Redesigning a minibinder against an actinomycete DUF3090 family protein

This site on the DUF3090 family protein from Actinomycetes posed a mixed chemical problem. A strand edge offered backbone hydrogen bonds, a neighbouring helix set leucines among charged side chains, and a nearby loop was both acidic and hydrophobic.

The target sequence was: MPRIIYRHQPASRFIVSAIGEPGQREFFMQVKSENNFNTVAIDKGQVIALAERFEELIRELRRGKLATPEDLTAPAVQDDEPLDLPIESDFTVGVISITWENEYVVVNMQAASQDNELLIDDIDYGPDLIVANLKINQIKGFCDRANNVVNAGRPACPFCALPVDPLGHLCPRANGYRR

The 69-residue minibinder began as: MLYFLAIFAKSELIKFVDGKIRIKKSDGSYKEIDPEKDGIKIPKFEKKDGYEILNIIARSKEALLKILR

This is the structural model for those sequences.
């Protein structure tokens, strides 16, 4: 089966968001470079695991002096903007790998399959793959956003970004209209 | 130079047997990796919230690719 490999080397955007009702939220990630982006479906546990591994990788890079002080101290990228439209997943994530290569954090996200064998990006048959090259401050930013999204627990109002519970809320931007 | 790898999957991809790592391949067989012989300093394997996480520090690119191939 021909493999589609989506390359963002480097990526300009690497974010997560959640959509839907509390207890039934769907998680999506977007990876963007220049004029192209990919959207993938991912679950909460994978997001938590990815953020935790990013944090561990940073600690290992610092302890081993494997990254420059400039890269290690660069401030986290702050990206609080919504997902780019349309929100249509290219695939559901099955396997993720993270490496440190050539001063980039390299993230591979492979589509779910029955086998879930991770295939490197020079293999052109198998499940679809996204390859993203990220600077350390981009993965810091991802972790900050992932933490906020995971802990929010509620869908955001599209008008004001305030959480919406099942009974609605008073929306400051929707003219008193309940959401 | 050290090469870091973290692999995590929602499925039963990785087994530990007698101090060796077995990684499930697409054909249903297992690749066996001996950390001592294959240049892996200390493998760490975690099961958390239904995910398997294999954390590896490899001494060479060749050792890392052996795990990925």
């Amino acid at each position: 089966m021909p493999r589609i490999i989506y390359r963002h080397q480097p990526a300009s955007r690497f974010i997560v968001s959640a959509i839907g009702e509390p207890g039934q939220r769907e998680f999506f990630m977007q990876v963007k470079s220049e004029n192209n982006f990919n959207t993938v479906a991912i679950d909460k546990g994978q997001v938590i695991a990815l953020a935790e591994r990013f944090e561990e990788l940073i600690r290992e890079l610092r302890r081993g002096k494997l990254a420059t002080p400039e890269d290690l101290t660069a401030p986290a990228v702050q990206d609080d903007e919504p997902l780019d439209l349309p929100i249509e997943s290219d695939f559901t994530v099955g396997v993720i790998s993270i490496t440190w290569e050539n001063e980039y954090v390299v993230v591979n996200m492979q589509a779910a399959s029955q086998d879930n064998e991770l295939l490197i990006d020079d293999i052109d048959y198998g499940p679809d793959l996204i390859v993203a090259n990220l600077k350390i401050n981009q993965i810091k930013g991802f972790c900050d956003r992932a933490n906020n999204v995971v802990n929010a627990g509620r869908p955001a109002c599209p008008f004001c970004a305030l959480p919406v519970d099942p009974l609605g809320h008073l929306c400051p931007r929707a003219n008193g209209y309940r959401r | 130079m050290l090469y870091f790898l973290a692999i995590f999957a929602k499925s039963e991809l990785i087994k530990f047997v007698d101090g060796k790592i077995r990684i499930k391949k697409s054909d249903g067989s297992y690749k066996e990796i001996d950390p001592e012989k294959d240049g892996i300093k200390i493998p760490k394997f975690e099961k958390k919230d239904g995910y398997e996480i294999l954390n590896i520090i490899a001494r060479s690119k060749e050792a890392l690719l052996k795990i990925l191939r």

All structures and outcomes here came from computational predictions judged at the interface, and none was measured.

The binder's first strand paired with target I96 and I98, laying its F4, A6 and F8 against the target helix. Each mutant was built on, and compared with, the best design so far, called the template.

K61L lowered the predicted affinity. K61, on the binder's helix, had formed a salt bridge with target E101, whereas leucine found no lasting partner. The lost charge pair was the likely cost, and lysine stayed.

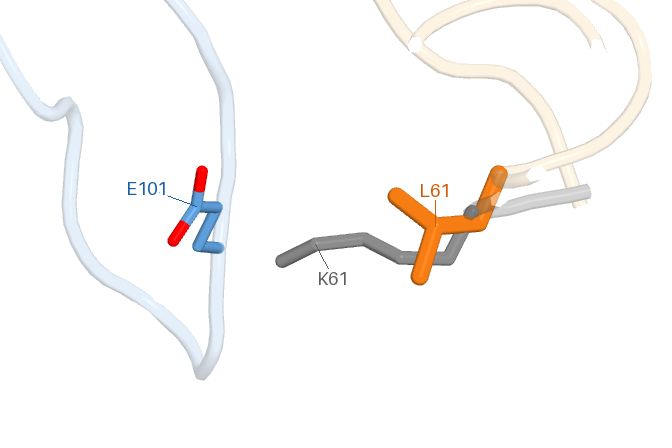
K61L beside target E101, with the old side chain in gray, the new one in orange and target residues in blue. These views use one predicted model apiece and draw its polar contacts as dashes; the text counts only contacts that most of the models share.

F4H, A6Y and K25E together gave a far poorer predicted binder. In the template, F4 lay against target L57, E60, L61 and L66, A6 against target R53, and K25 against target E117. The mutant could not be placed reliably, so its contacts offered no way to assign blame, and it was dropped.

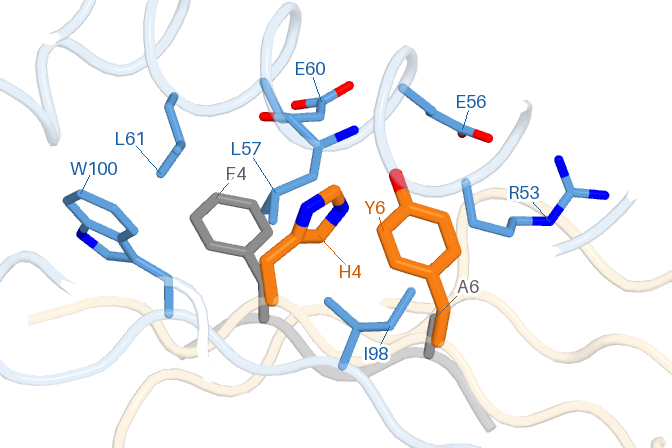
A6Y and F4H among target residues including R53, L57, E60 and I98.

With A6Y, F8Y and K25R, predicted affinity was about the same, and the template stood. Binder Y6 touched target R53 and I98 but lost the backbone bond to I98. Binder Y8 kept its bond to target I96 while packing against Q46 and A49, and binder R25 had no settled contact. Gains elsewhere, such as binder I14 against target L118, may have offset the losses.

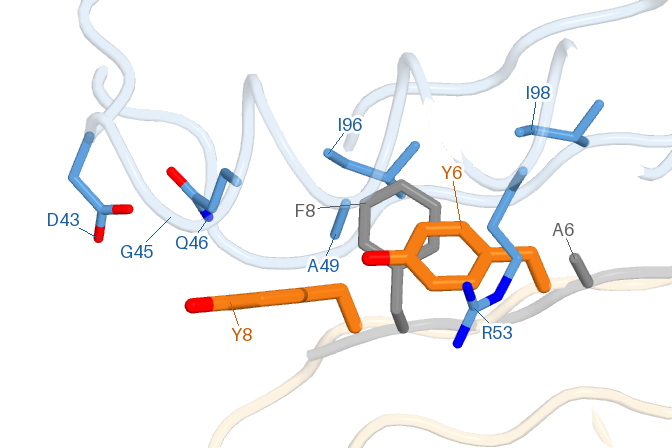
F8Y and A6Y near target Q46, A49, R53, I96 and I98.

M1E with A6S was expected to help, and both entered the template. Binder residue 1 made no steady contact in either form. Serine kept alanine's backbone bond to target I98 and added a hydrogen bond to R53. A small hydroxyl beside arginine was a plausible source of the gain, although the two changes were never separated.

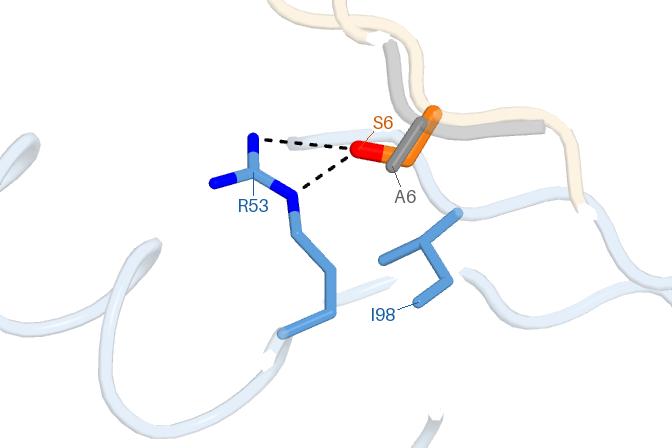
A6S with target R53 and I98.

F8L, on its own, raised the predicted affinity and was kept. Phenylalanine had touched target A49, R53, I96 and I98. Leucine settled against A49 and L50 while preserving the backbone bond to I96, which suggested that a smaller, branched hydrophobe fitted better between the target's helix and strand.

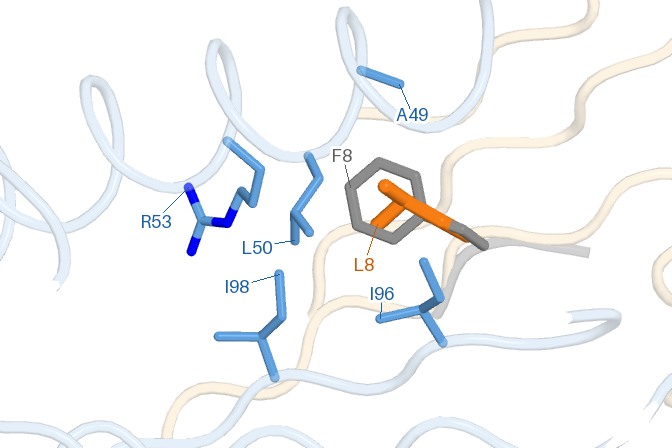
F8L among target A49, L50, R53, I96 and I98.

L5T, Y51N and R69M were expected to hurt badly and were discarded. Binder T5 hydrogen-bonded to target T99 where leucine had packed. On the binder's sixth strand, Y51 had bonded to target D43 and covered G45 and Q46, which the shorter asparagine hardly reached. Binder M69 lost arginine's contact with target I120. Reduced packing at any of these places could have been responsible.

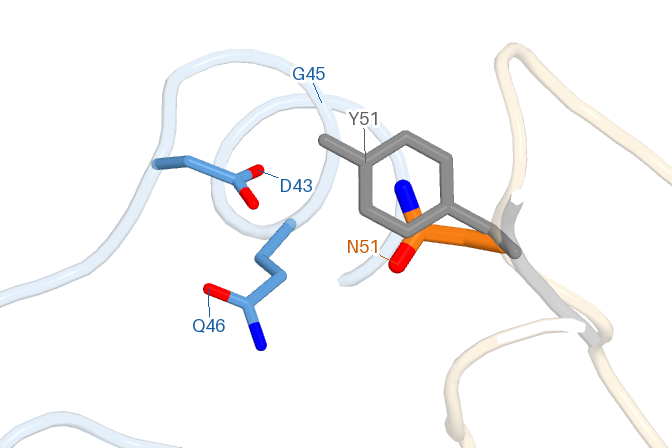
Y51N near target D43, G45 and Q46.

D38V with N55D left predicted affinity essentially unchanged, and neither was retained. Binder residue 38, in a loop, had no stable target contact before or after. On the sixth strand, N55 had rested on target R53 and hydrogen-bonded to E56, while aspartate formed a salt bridge with R53 instead, apparently an even trade.

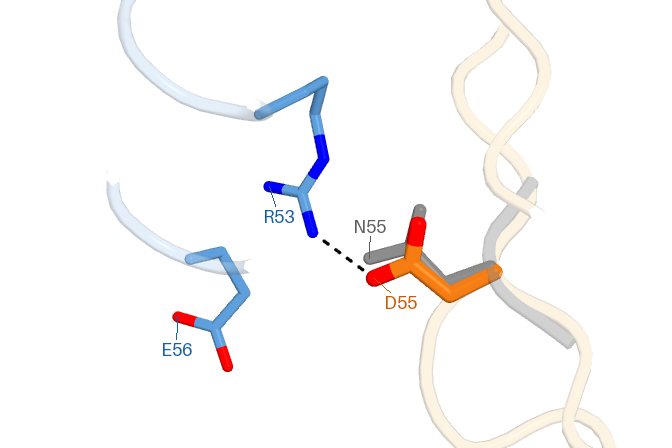
N55D with target R53 and E56.

The L5H and S11Y mutant had much lower predicted affinity and was set aside. Histidine lay against target S97 rather than T99. In the loop after the binder's first strand, tyrosine leaned on target N116 without serine's hydrogen bond. Losing either the aliphatic side chain or that bond might have explained the drop.

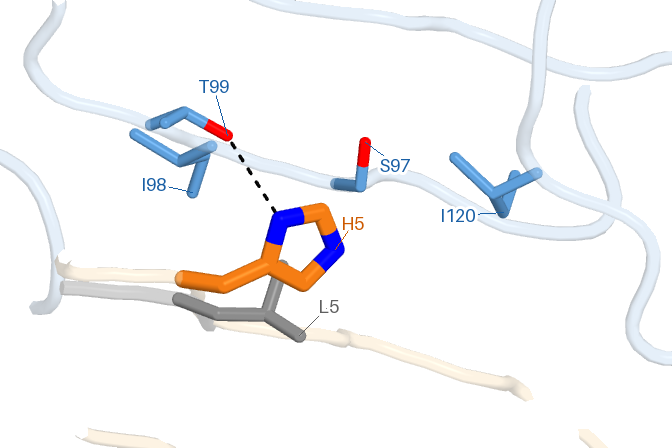
L5H near target S97, I98, T99 and I120.

N55D alone made no appreciable difference to predicted affinity, so the template remained. The salt bridge to target R53 again replaced the hydrogen bond to E56. Meanwhile binder S6 lost its hold on that arginine, and binder K44 brought a positive charge close to it, perhaps cancelling the benefit.

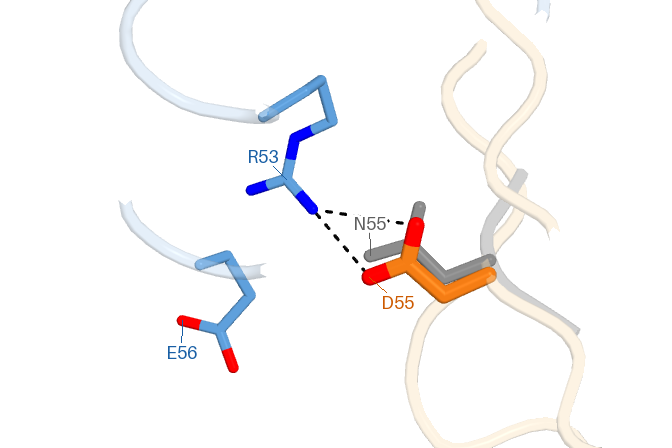
N55D as a single change, beside target R53 and E56.

L8K, Y51F and R69P produced a much poorer predicted binder, which was not kept. No dependable bound arrangement emerged, so only chemistry could suggest why. Lysine put a charge where leucine had met target A49 and L50, phenylalanine lacked a hydroxyl to offer target D43, and proline replaced an arginine that had rested on target I120.

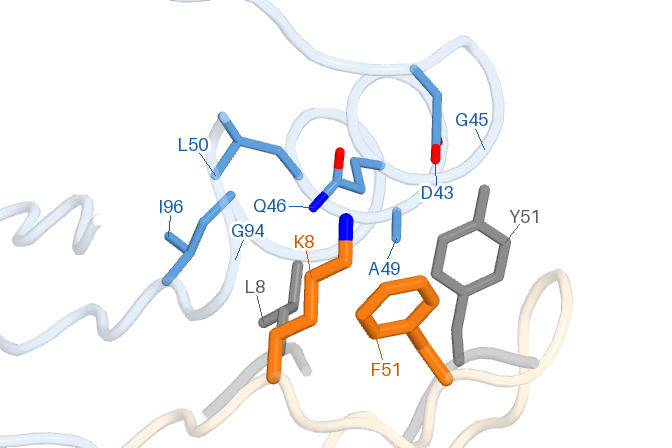
L8K and Y51F laid onto the template's pose, near target D43, Q46, A49, L50 and I96.

A9I with L13N was expected to hurt, and the template was unchanged. Isoleucine touched target V95 as alanine had. Binder N13 gained a hydrogen bond to target N116 but gave up leucine's contact with E117. The binder's loops made new contacts while its first strand lost some, including the salt bridge from K10 to target D43, possibly a poor exchange.

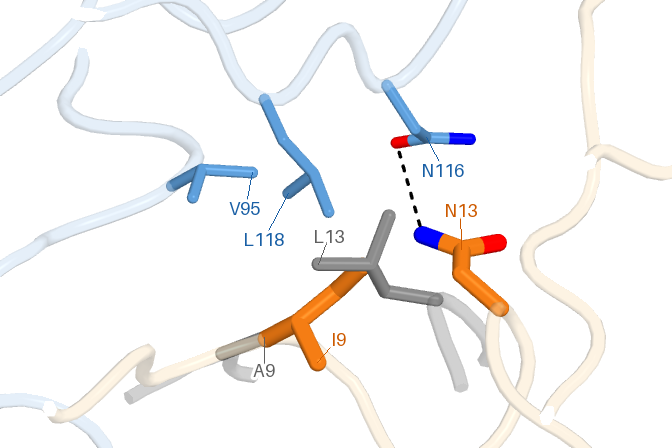
L13N and A9I near target V95, N116 and L118, with the old binder laid onto the new pose.

D49E, N55D and I56V gave a better predicted binder, which became the template. Binder D55 again paired with target R53, while binder residues 49 and 56 had no steady contacts in either form. Binder K10 gained a backbone bond to target G94, and binder K48 a salt bridge to target E52. Since N55D alone had been neutral, the gain presumably needed at least one companion change, perhaps to adjust how the sheet sat.

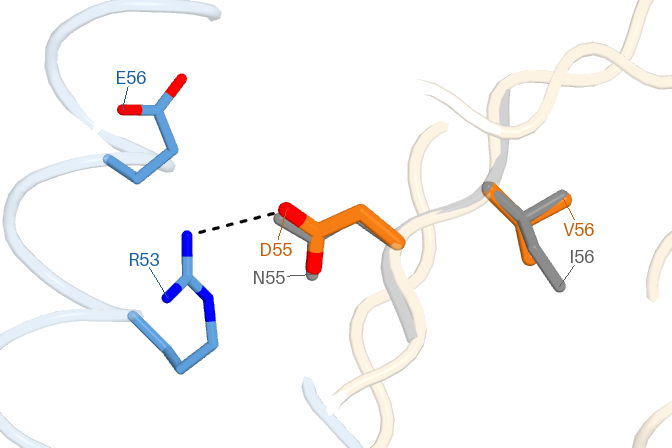
N55D and I56V with target R53 and E56.

For F4Y, K25N and I53N, predicted affinity fell sharply, and none was carried forward. Tyrosine kept phenylalanine's contacts with target L57 and E60, though it brought a hydroxyl to a partly hydrophobic patch. Binder residue 25 lost only a glancing contact with target D115 and E117, and binder N53 scarcely reached target R53, where isoleucine had packed. Added polarity at binder position 4 or 53 seemed the likelier cause.

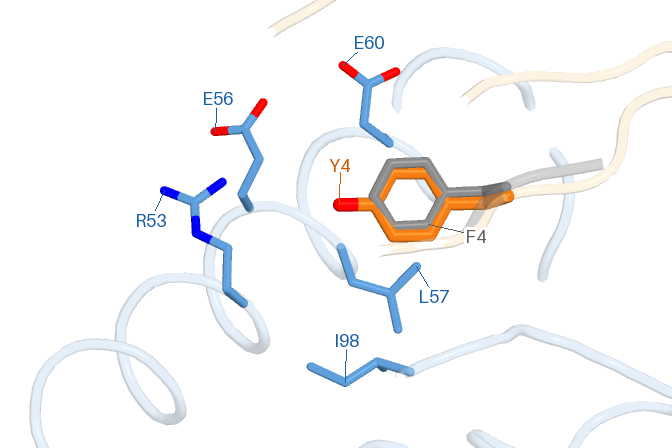
F4Y among target R53, E56, L57, E60 and I98.

F16I with P43E gave higher predicted affinity, and both were adopted. Binder residue 16, on the second strand, had no regular target contact either way. On the fifth strand, proline had made none, and the new glutamate sat near target E60, a pairing that should repel. The contacts did not explain this gain.

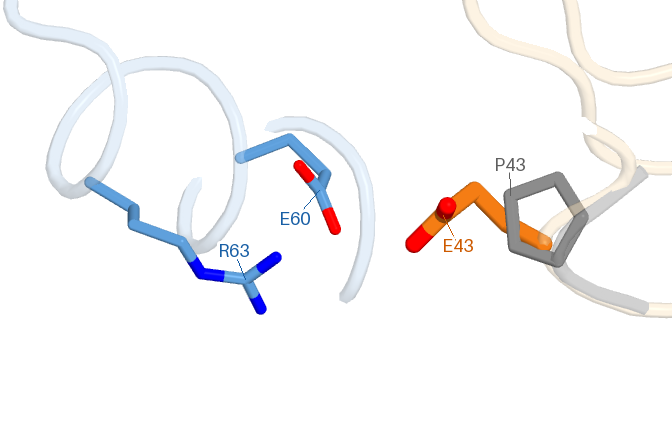
P43E near target E60 and R63.

I7M was expected to hurt greatly, so isoleucine stayed. It had packed against target L118, whereas methionine only brushed V95, I96, S97 and L118. Its neighbours loosened too, with binder L8 leaving target Q46 and L50, and binder A9 leaving target V95. The strand-favouring, beta-branched isoleucine probably held this stretch in place better than flexible methionine could.

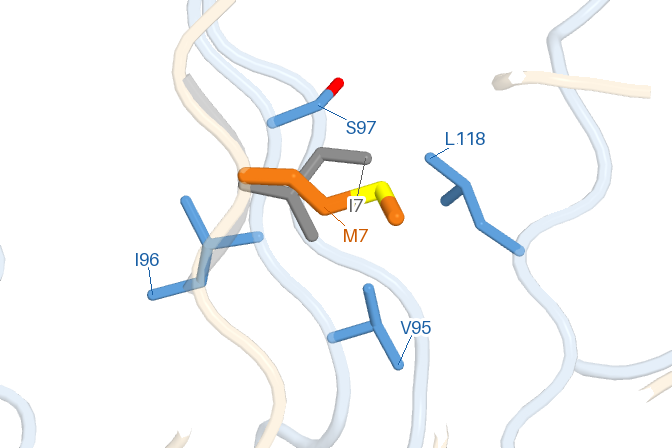
I7M beside target V95, I96, S97 and L118.

The best design carried M1E, A6S, F8L, F16I, P43E, D49E, N55D and I56V. It was a far better predicted binder than the starting design, with a confidently modelled interface.

Its sequence was: ELYFLSILAKSELIKIVDGKIRIKKSDGSYKEIDPEKDGIKIEKFEKKEGYEILDVIARSKEALLKILR

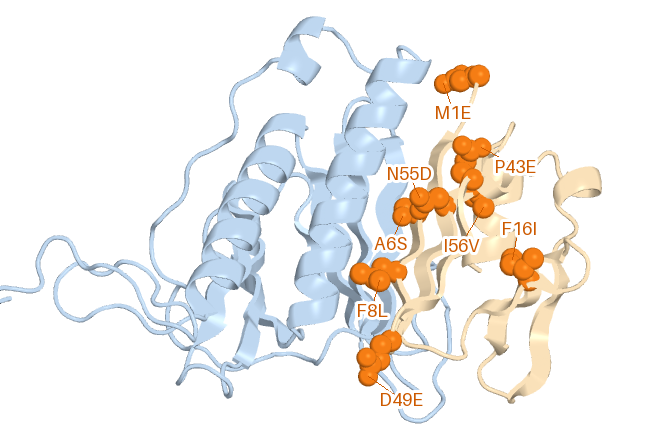
The whole final complex, with the target in pale blue, the binder in pale orange and side chains that differ from the start as orange spheres.

Overall, the predictions favoured a binder whose first strand paired with the target's strand edge, with S6, L8 and K10 bonding through their backbones to target I98, I96 and G94. Single changes gave the firmest lessons on binder side chains: isoleucine over methionine at 7, leucine over phenylalanine at 8, and lysine over leucine at 61, opposite target E101.

Combined changes suggested, less firmly, keeping hydrophobic residues at binder positions 4, 5, 13 and 53, serine at 6 and 11, and tyrosine at 51. Aspartate at 55 paired with target R53 but brought no predicted benefit by itself. The predictions argued against trading the binder's hydrophobic packing at 4, 5 or 53 for polar groups, or putting a charge at 8, and a new hydrogen bond or salt bridge was no guarantee of higher predicted affinity when existing contacts were lost in making it.